The target is a DUF503 domain-containing protein from Geothermobacter hydrogeniphilus. Its binding site is a largely hydrophobic face of beta strands, bordered by loops and a helix.

Target sequence: MPVAAASATARSEGWGMIVGILRLELLLHGPQSLKEKRGLLKKLIARLRNRFPISIAEVDHQDCWQRAGLGIVVVGVESAPIERLADRLEEEIAHSGLAETGLRHFELLHYSGVDDSGCI

Starting minibinder, 93 residues: SIASFERLTKKQAEALLKIAINSWEEIKELLKSGEITKEEAKQNLPTIIAQLVLYKHYLPKNKKSKSGSKKAEKILLEMLEEIMEEPIEILRS

The binder laid two helices against this site. Every structure and outcome described here was predicted from modeled complexes, and none was measured. Each mutant was made from the best design so far, the incumbent, and compared with it.

The first mutant combined A3G, I27L and L30Y. Binder Ala3 had touched target Gly113, while Ile27 and Leu30 grazed target Arg49. The predicted effect was negative. Gly3 made no lasting contact, Leu27 rested against target Arg49 and Tyr30 reached target Lys42. These contacts do not clearly explain the decline.

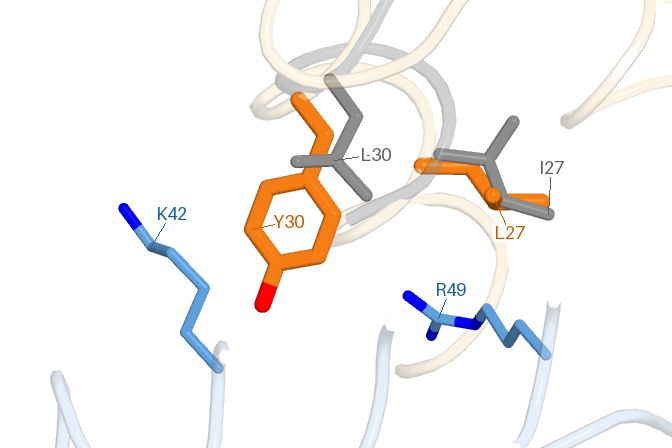
L30Y and I27L near target Lys42 and Arg49, with old side chains gray, new ones orange and target residues blue. Throughout, dashed lines are the polar contacts of just the one model drawn; a bond that most other predictions lack is treated as absent in the text.

Next came L16F with Y58L. Binder Leu16 had covered target Ile21 and Val73, and Tyr58 lay against target Tyr111. Predicted affinity decreased sharply. Phe16 kept Val73 but lost Ile21, and Leu58 still met Tyr111. The binder's N-terminal loop also let go of target Leu109, His110 and Tyr111, suggesting that one or both swaps disturbed the fit nearby.

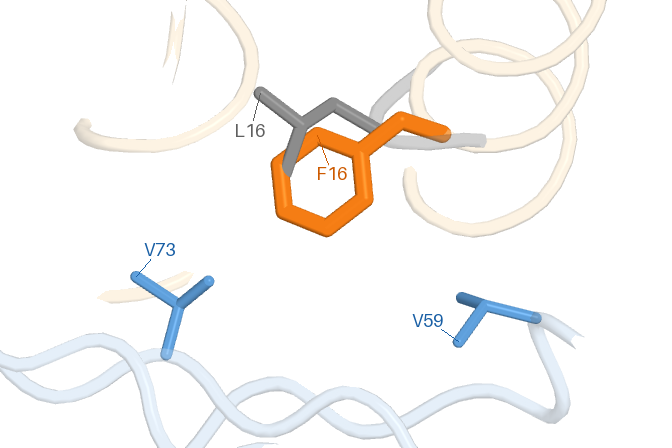
L16F with target Val59 and Val73, the old binder overlaid on the new pose.

I19Y, A20V and Y58F were tried together. Binder Ile19 had sat on target Gly71 and Val73, Ala20 had no regular partner, and Tyr58 touched target Tyr111. The mutant scored far below the incumbent. It docked differently, with Tyr19 now at target Tyr111, Phe58 skimming target Gly71 and Val73, and Val20 still unpartnered. Perhaps the ring at 19 could not fit the original site.

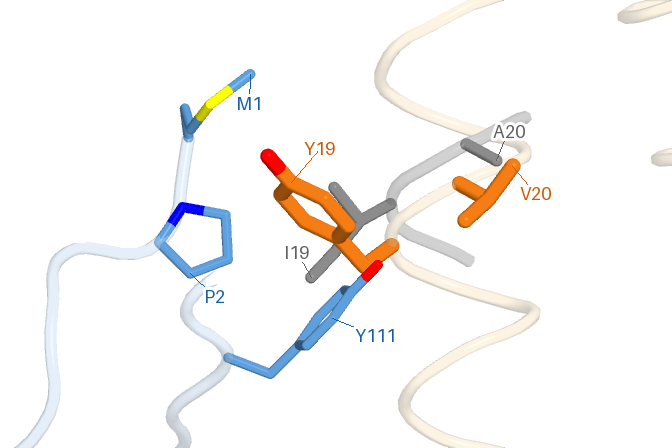
I19Y and A20V with target Met1, Pro2 and Tyr111, the old binder overlaid on the new pose.

N22K changed a binder asparagine lying against target Ala57. The swap was predicted to be advantageous, and this mutant became the incumbent. Lys22 kept that contact, although binder Glu6 lost its hydrogen bond to the backbone of target His110. Attraction to nearby target Glu58 might have contributed, but no salt bridge appeared.

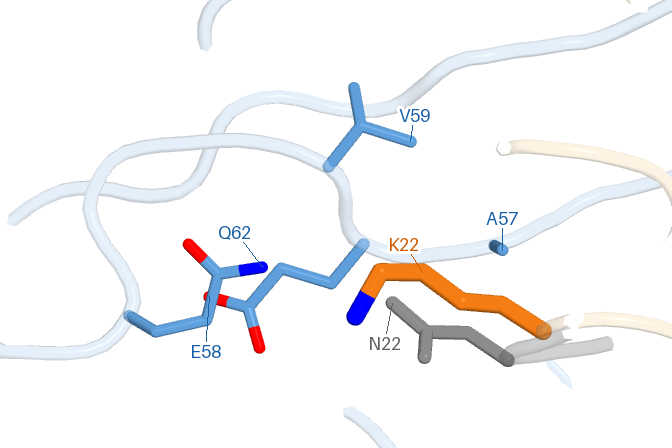
N22K beside target Ala57, Glu58, Val59 and Gln62.

E26R reversed the charge of binder Glu26, which formed a salt bridge with target Arg49. This was predicted to be severely damaging, and no reliable binding arrangement emerged. The likely reason was that an attractive pair had become two repelling arginines.

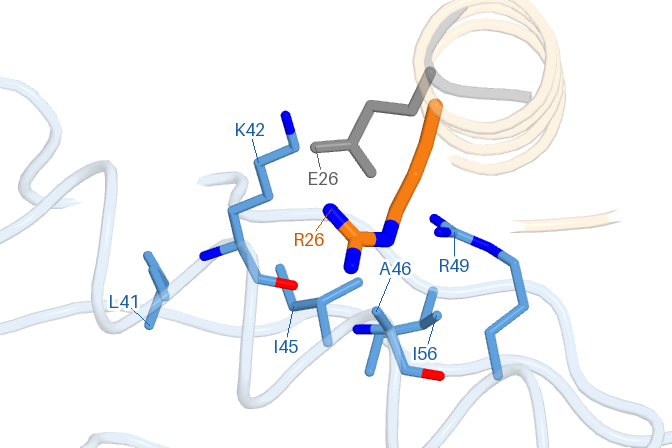
E26R near target Lys42, Ile45 and Arg49, overlaid on the earlier pose.

I19Y was then tested alone, replacing the isoleucine nestled against target Ser55, Ile56, Gly71 and Val73. The predicted effect was strongly negative, and the binder could not be placed with confidence. Tyrosine was probably too bulky for this close approach to the strands, which could also account for the earlier mutant containing it.

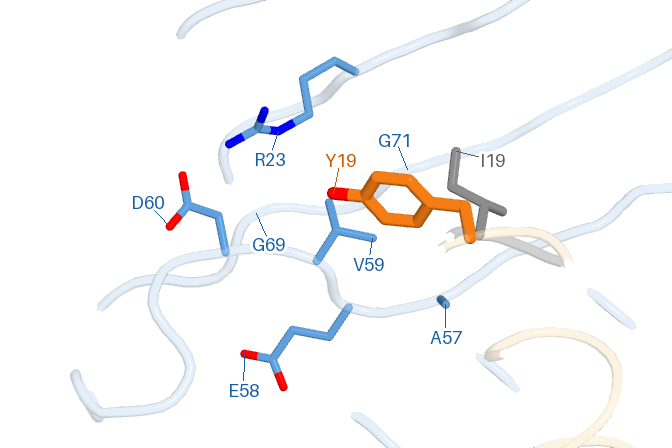
I19Y near target Ala57, Val59 and Gly71, overlaid on the earlier pose.

K18V was paired with T47L. Binder Lys18 had touched target Val59 and hydrogen-bonded to its backbone. Thr47 had bonded to the backbone of target Pro53 while contacting Ile54, Ser55, Val73 and Val75. The pair was expected to hurt badly. Val18 only brushed Val59, and Leu47 touched Ile54, Val74 and Val75, with neither keeping its hydrogen bond. Binder Gln43 and Asn44 also lost backbone bonds around target Arg49, as though leucine had wedged the second helix away.

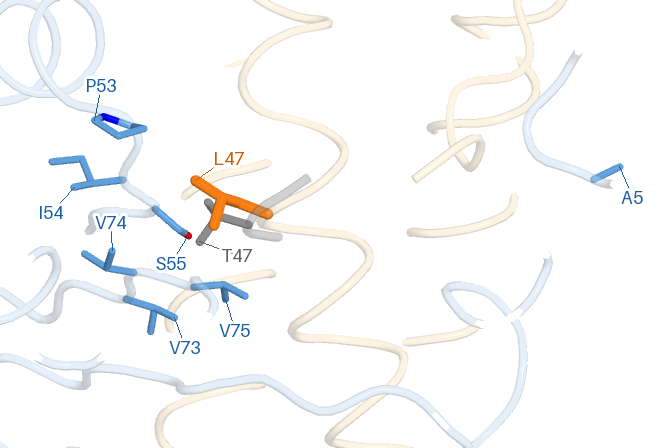
T47L among target Pro53, Ile54, Ser55 and Val73 to Val75.

S4P altered a binder loop serine that lightly touched target His110, Tyr111 and Ser112. It was predicted to be tolerated, and the incumbent stayed. Pro4 had no persistent contact, so the serine had apparently contributed little.

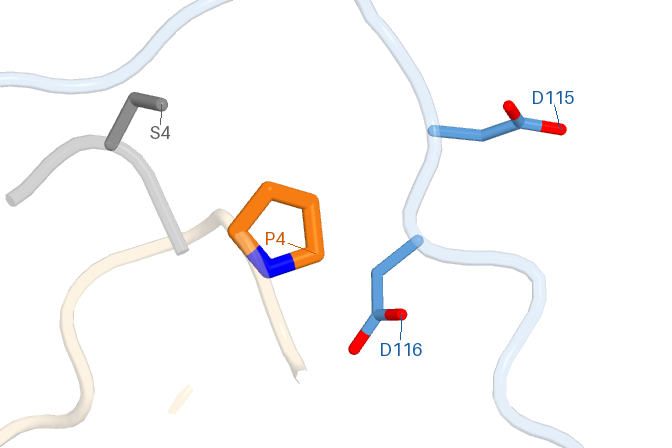
S4P with target Asp115 and Asp116, the old binder overlaid on the new pose.

Another mutant carried A15L, Q43M and L54V. Binder Ala15 had lacked a stable partner. Gln43 had touched target Pro53 and bonded to the backbone of Arg49, Asn50 and Phe52, while binder Leu54 covered target Met17, Val19 and Tyr111. Predicted affinity increased, and all three swaps were carried forward. Leu15 reached target Ile21, Arg23 and Val59, Met43 lay along target Asn50 to Pro53, and Val54 kept only Tyr111. Added nonpolar burial plausibly outweighed the lost hydrogen bonds, including that of binder Lys18, though no single swap can take the credit.

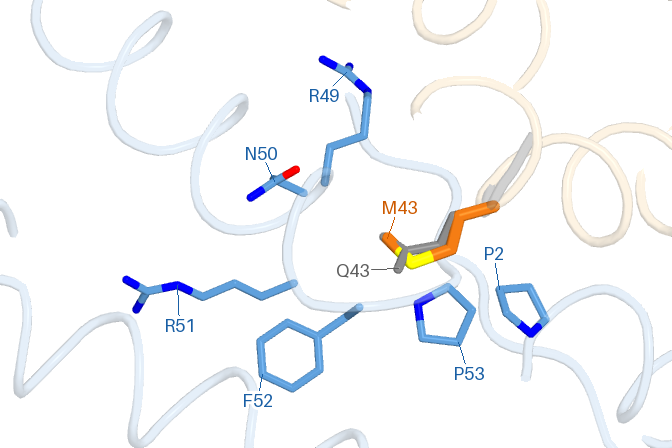
Q43M beside target Arg49 to Pro53.

T47M replaced the binder threonine that sat on the target's strands and bonded to its Pro53 backbone. The mutant scored well below the incumbent. Met47 touched target Pro53, Ile54, Ser55, Val74 and Val75 but lost Val73 and the hydrogen bond, and binder Met43 slipped off Pro53. The space seemed too tight for a long side chain.

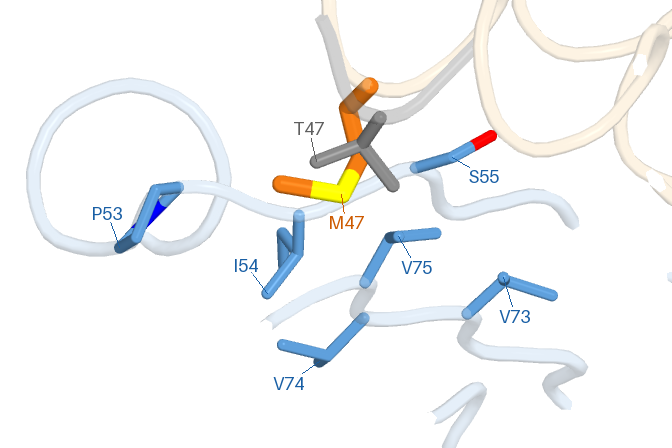
T47M among target Pro53, Ile54, Ser55 and Val73 to Val75.

K11W and M43V were then combined with T47M. Binder Lys11 had been near the like-charged target Arg23, Met43 along target Asn50 to Pro53, and Thr47 on the strands. The set was predicted to be highly damaging. The binder shifted: Trp11 met target Ile21, His105 and Glu107, Val43 held nothing steadily, and Met47 again missed target Val73. T47M alone could explain the drop, leaving the other swaps hard to judge.

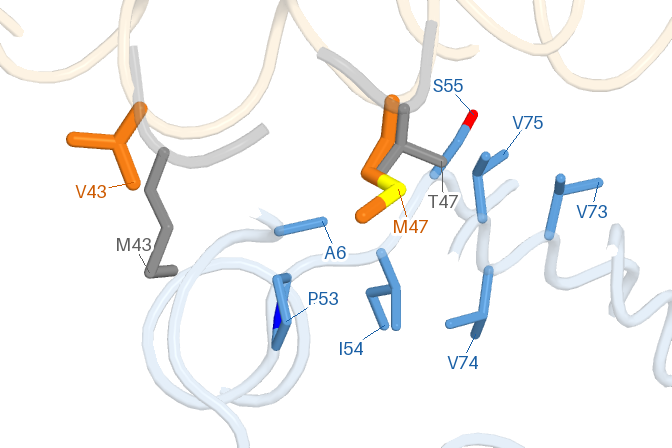
T47M and M43V with target Pro53 to Ser55 and Val73 to Val75.

K11R, S23R and M43Y followed. Binder Lys11 had faced target Arg23, binder Ser23 had hydrogen-bonded to target Ser55 and the Ile56 backbone, and Met43 had covered target Asn50 to Pro53. Predicted affinity fell steeply, and the model found no dependable pose. Arginine may have been too large for the serine's place, but the swaps could not be separated.

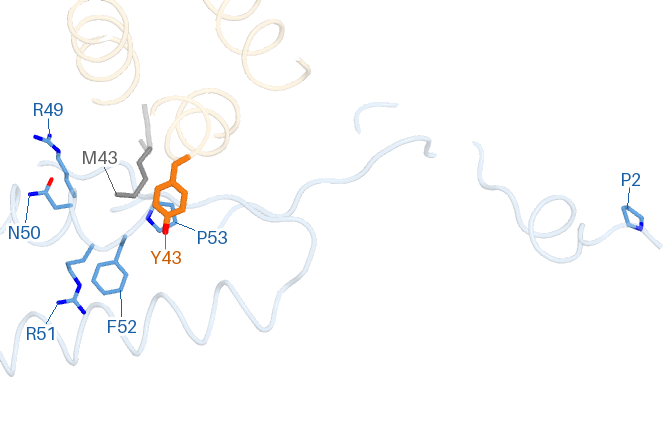
M43Y beside target Arg49 to Pro53.

S1K, N44A and Y58H came together. Binder Ser1 had grazed target Asp115 to Ser117, Asn44 had bonded to the backbone of target Arg49, Phe52 and Ile54, and Tyr58 had touched target Tyr111. This combination was expected to hurt. His58 kept its partner, but Lys1 and Ala44 had none, and binder Met43 lost target Asn50 and Arg51. Removing the amide at 44 was the likeliest cause, since alanine's side chain cannot form hydrogen bonds.

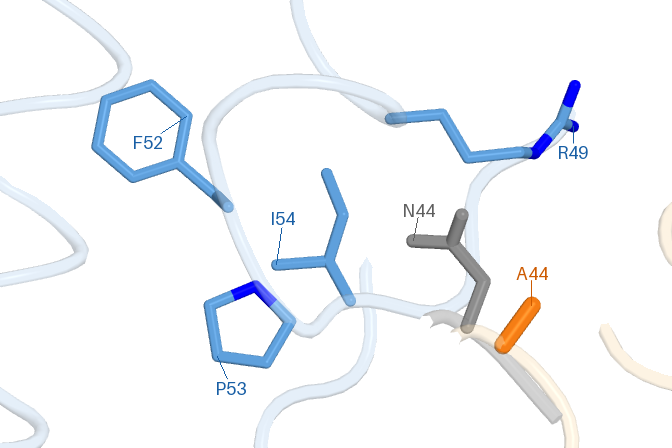
N44A near target Arg49, Phe52, Pro53 and Ile54.

S4P was tried again on the newer incumbent, where binder Ser4 still skimmed target His110 to Ser112. The predicted effect was neutral, and the swap was not kept. Pro4 just brushed His110, consistent with a peripheral position.

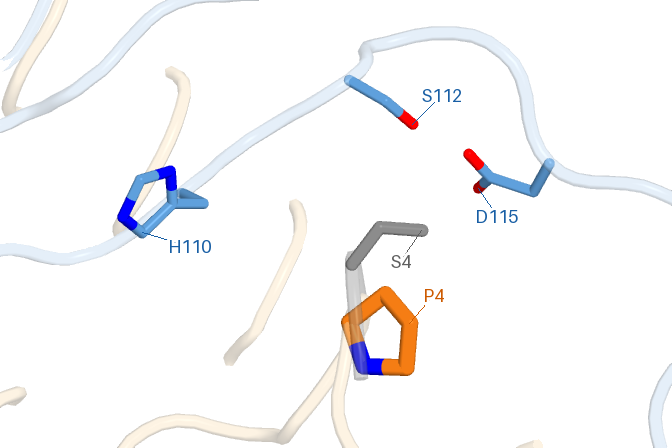
S4P near target His110, Ser112 and Asp115.

Q51A was joined with V53K. Binder Gln51 had bonded to target Ser55 and touched Val73, whereas Val53 had no consistent partner. The predicted effect was positive, making this the new incumbent. Ala51 only grazed Val73, and Lys53 reached target Cys119 and Ile120. The binder shifted, with Ile19 gaining target Ile72 and Thr47 trading its Pro53 bond for bonds to the Ile54 and Ser55 backbone, while Tyr58 left target Tyr111. The smaller alanine may have let the helix settle closer, though lysine's new contacts could matter as much.

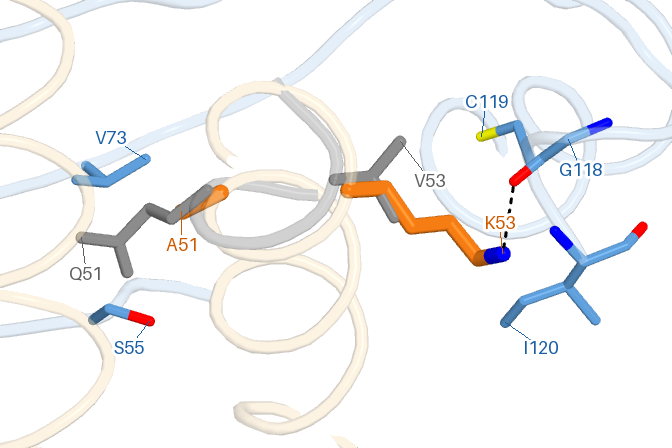
Q51A and V53K with target Ser55, Val73, Cys119 and Ile120.

T47V exchanged a hydroxyl for a methyl on binder Thr47, which now bonded to target Ile54 and Ser55 and touched Val73 to Val75. The mutant scored about level with the incumbent and was not adopted. Val47 kept most of the packing without the hydrogen bonds, while binder Ser23 gained bonds to target Ser55 and Ile56. Given the leucine and methionine results, compact shape appeared to matter more here than the hydroxyl.

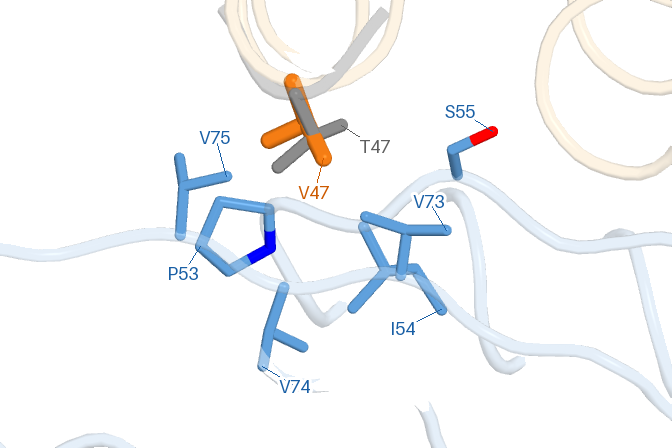
T47V among target Pro53, Ile54, Ser55 and Val73 to Val75.

S23K lengthened the binder serine resting against target Ser55. It was expected to hurt greatly. The binder took up a different position, with Lys23 merely skimming target Glu107. As with arginine earlier, a long, positively charged side chain probably could not be accommodated.

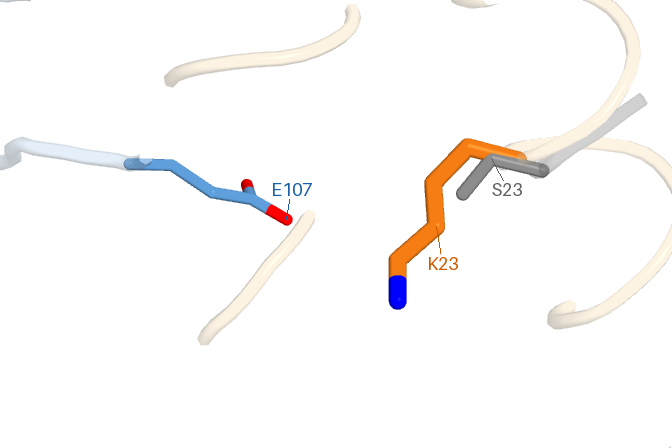
S23K with target Glu107, the old binder overlaid on the new pose.

The best design therefore carried A15L, N22K, Q43M, Q51A, V53K and L54V. It scored far above the start, with a confidently modeled interface.

Final sequence: SIASFERLTKKQAELLLKIAIKSWEEIKELLKSGEITKEEAKMNLPTIIAALKVYKHYLPKNKKSKSGSKKAEKILLEMLEEIMEEPIEILRS

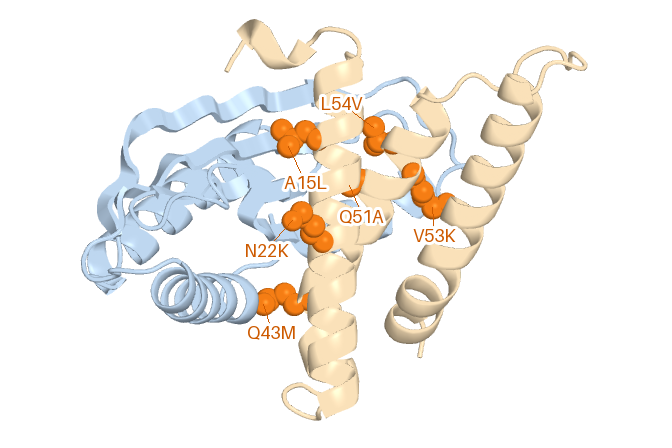
The final complex, with the target pale blue, the binder pale orange and changed side chains as orange spheres.

The predictions favored a binder that fitted closely against the target's strands. That meant aliphatic side chains at binder positions 15, 16 and 19, over target Ile21, Val59, Gly71 and Val73, a small serine at 23, and a compact threonine or valine at 47. Around target Arg49, they favored the negative charge of binder Glu26 and, less certainly, the backbone-binding amide of Asn44. Lysine at 22 helped on its own, whereas Leu15, Met43, Ala51, Lys53 and Val54 had support only within combinations. The changes to avoid were tyrosine at 19, arginine at 26, and longer side chains at 23 or 47.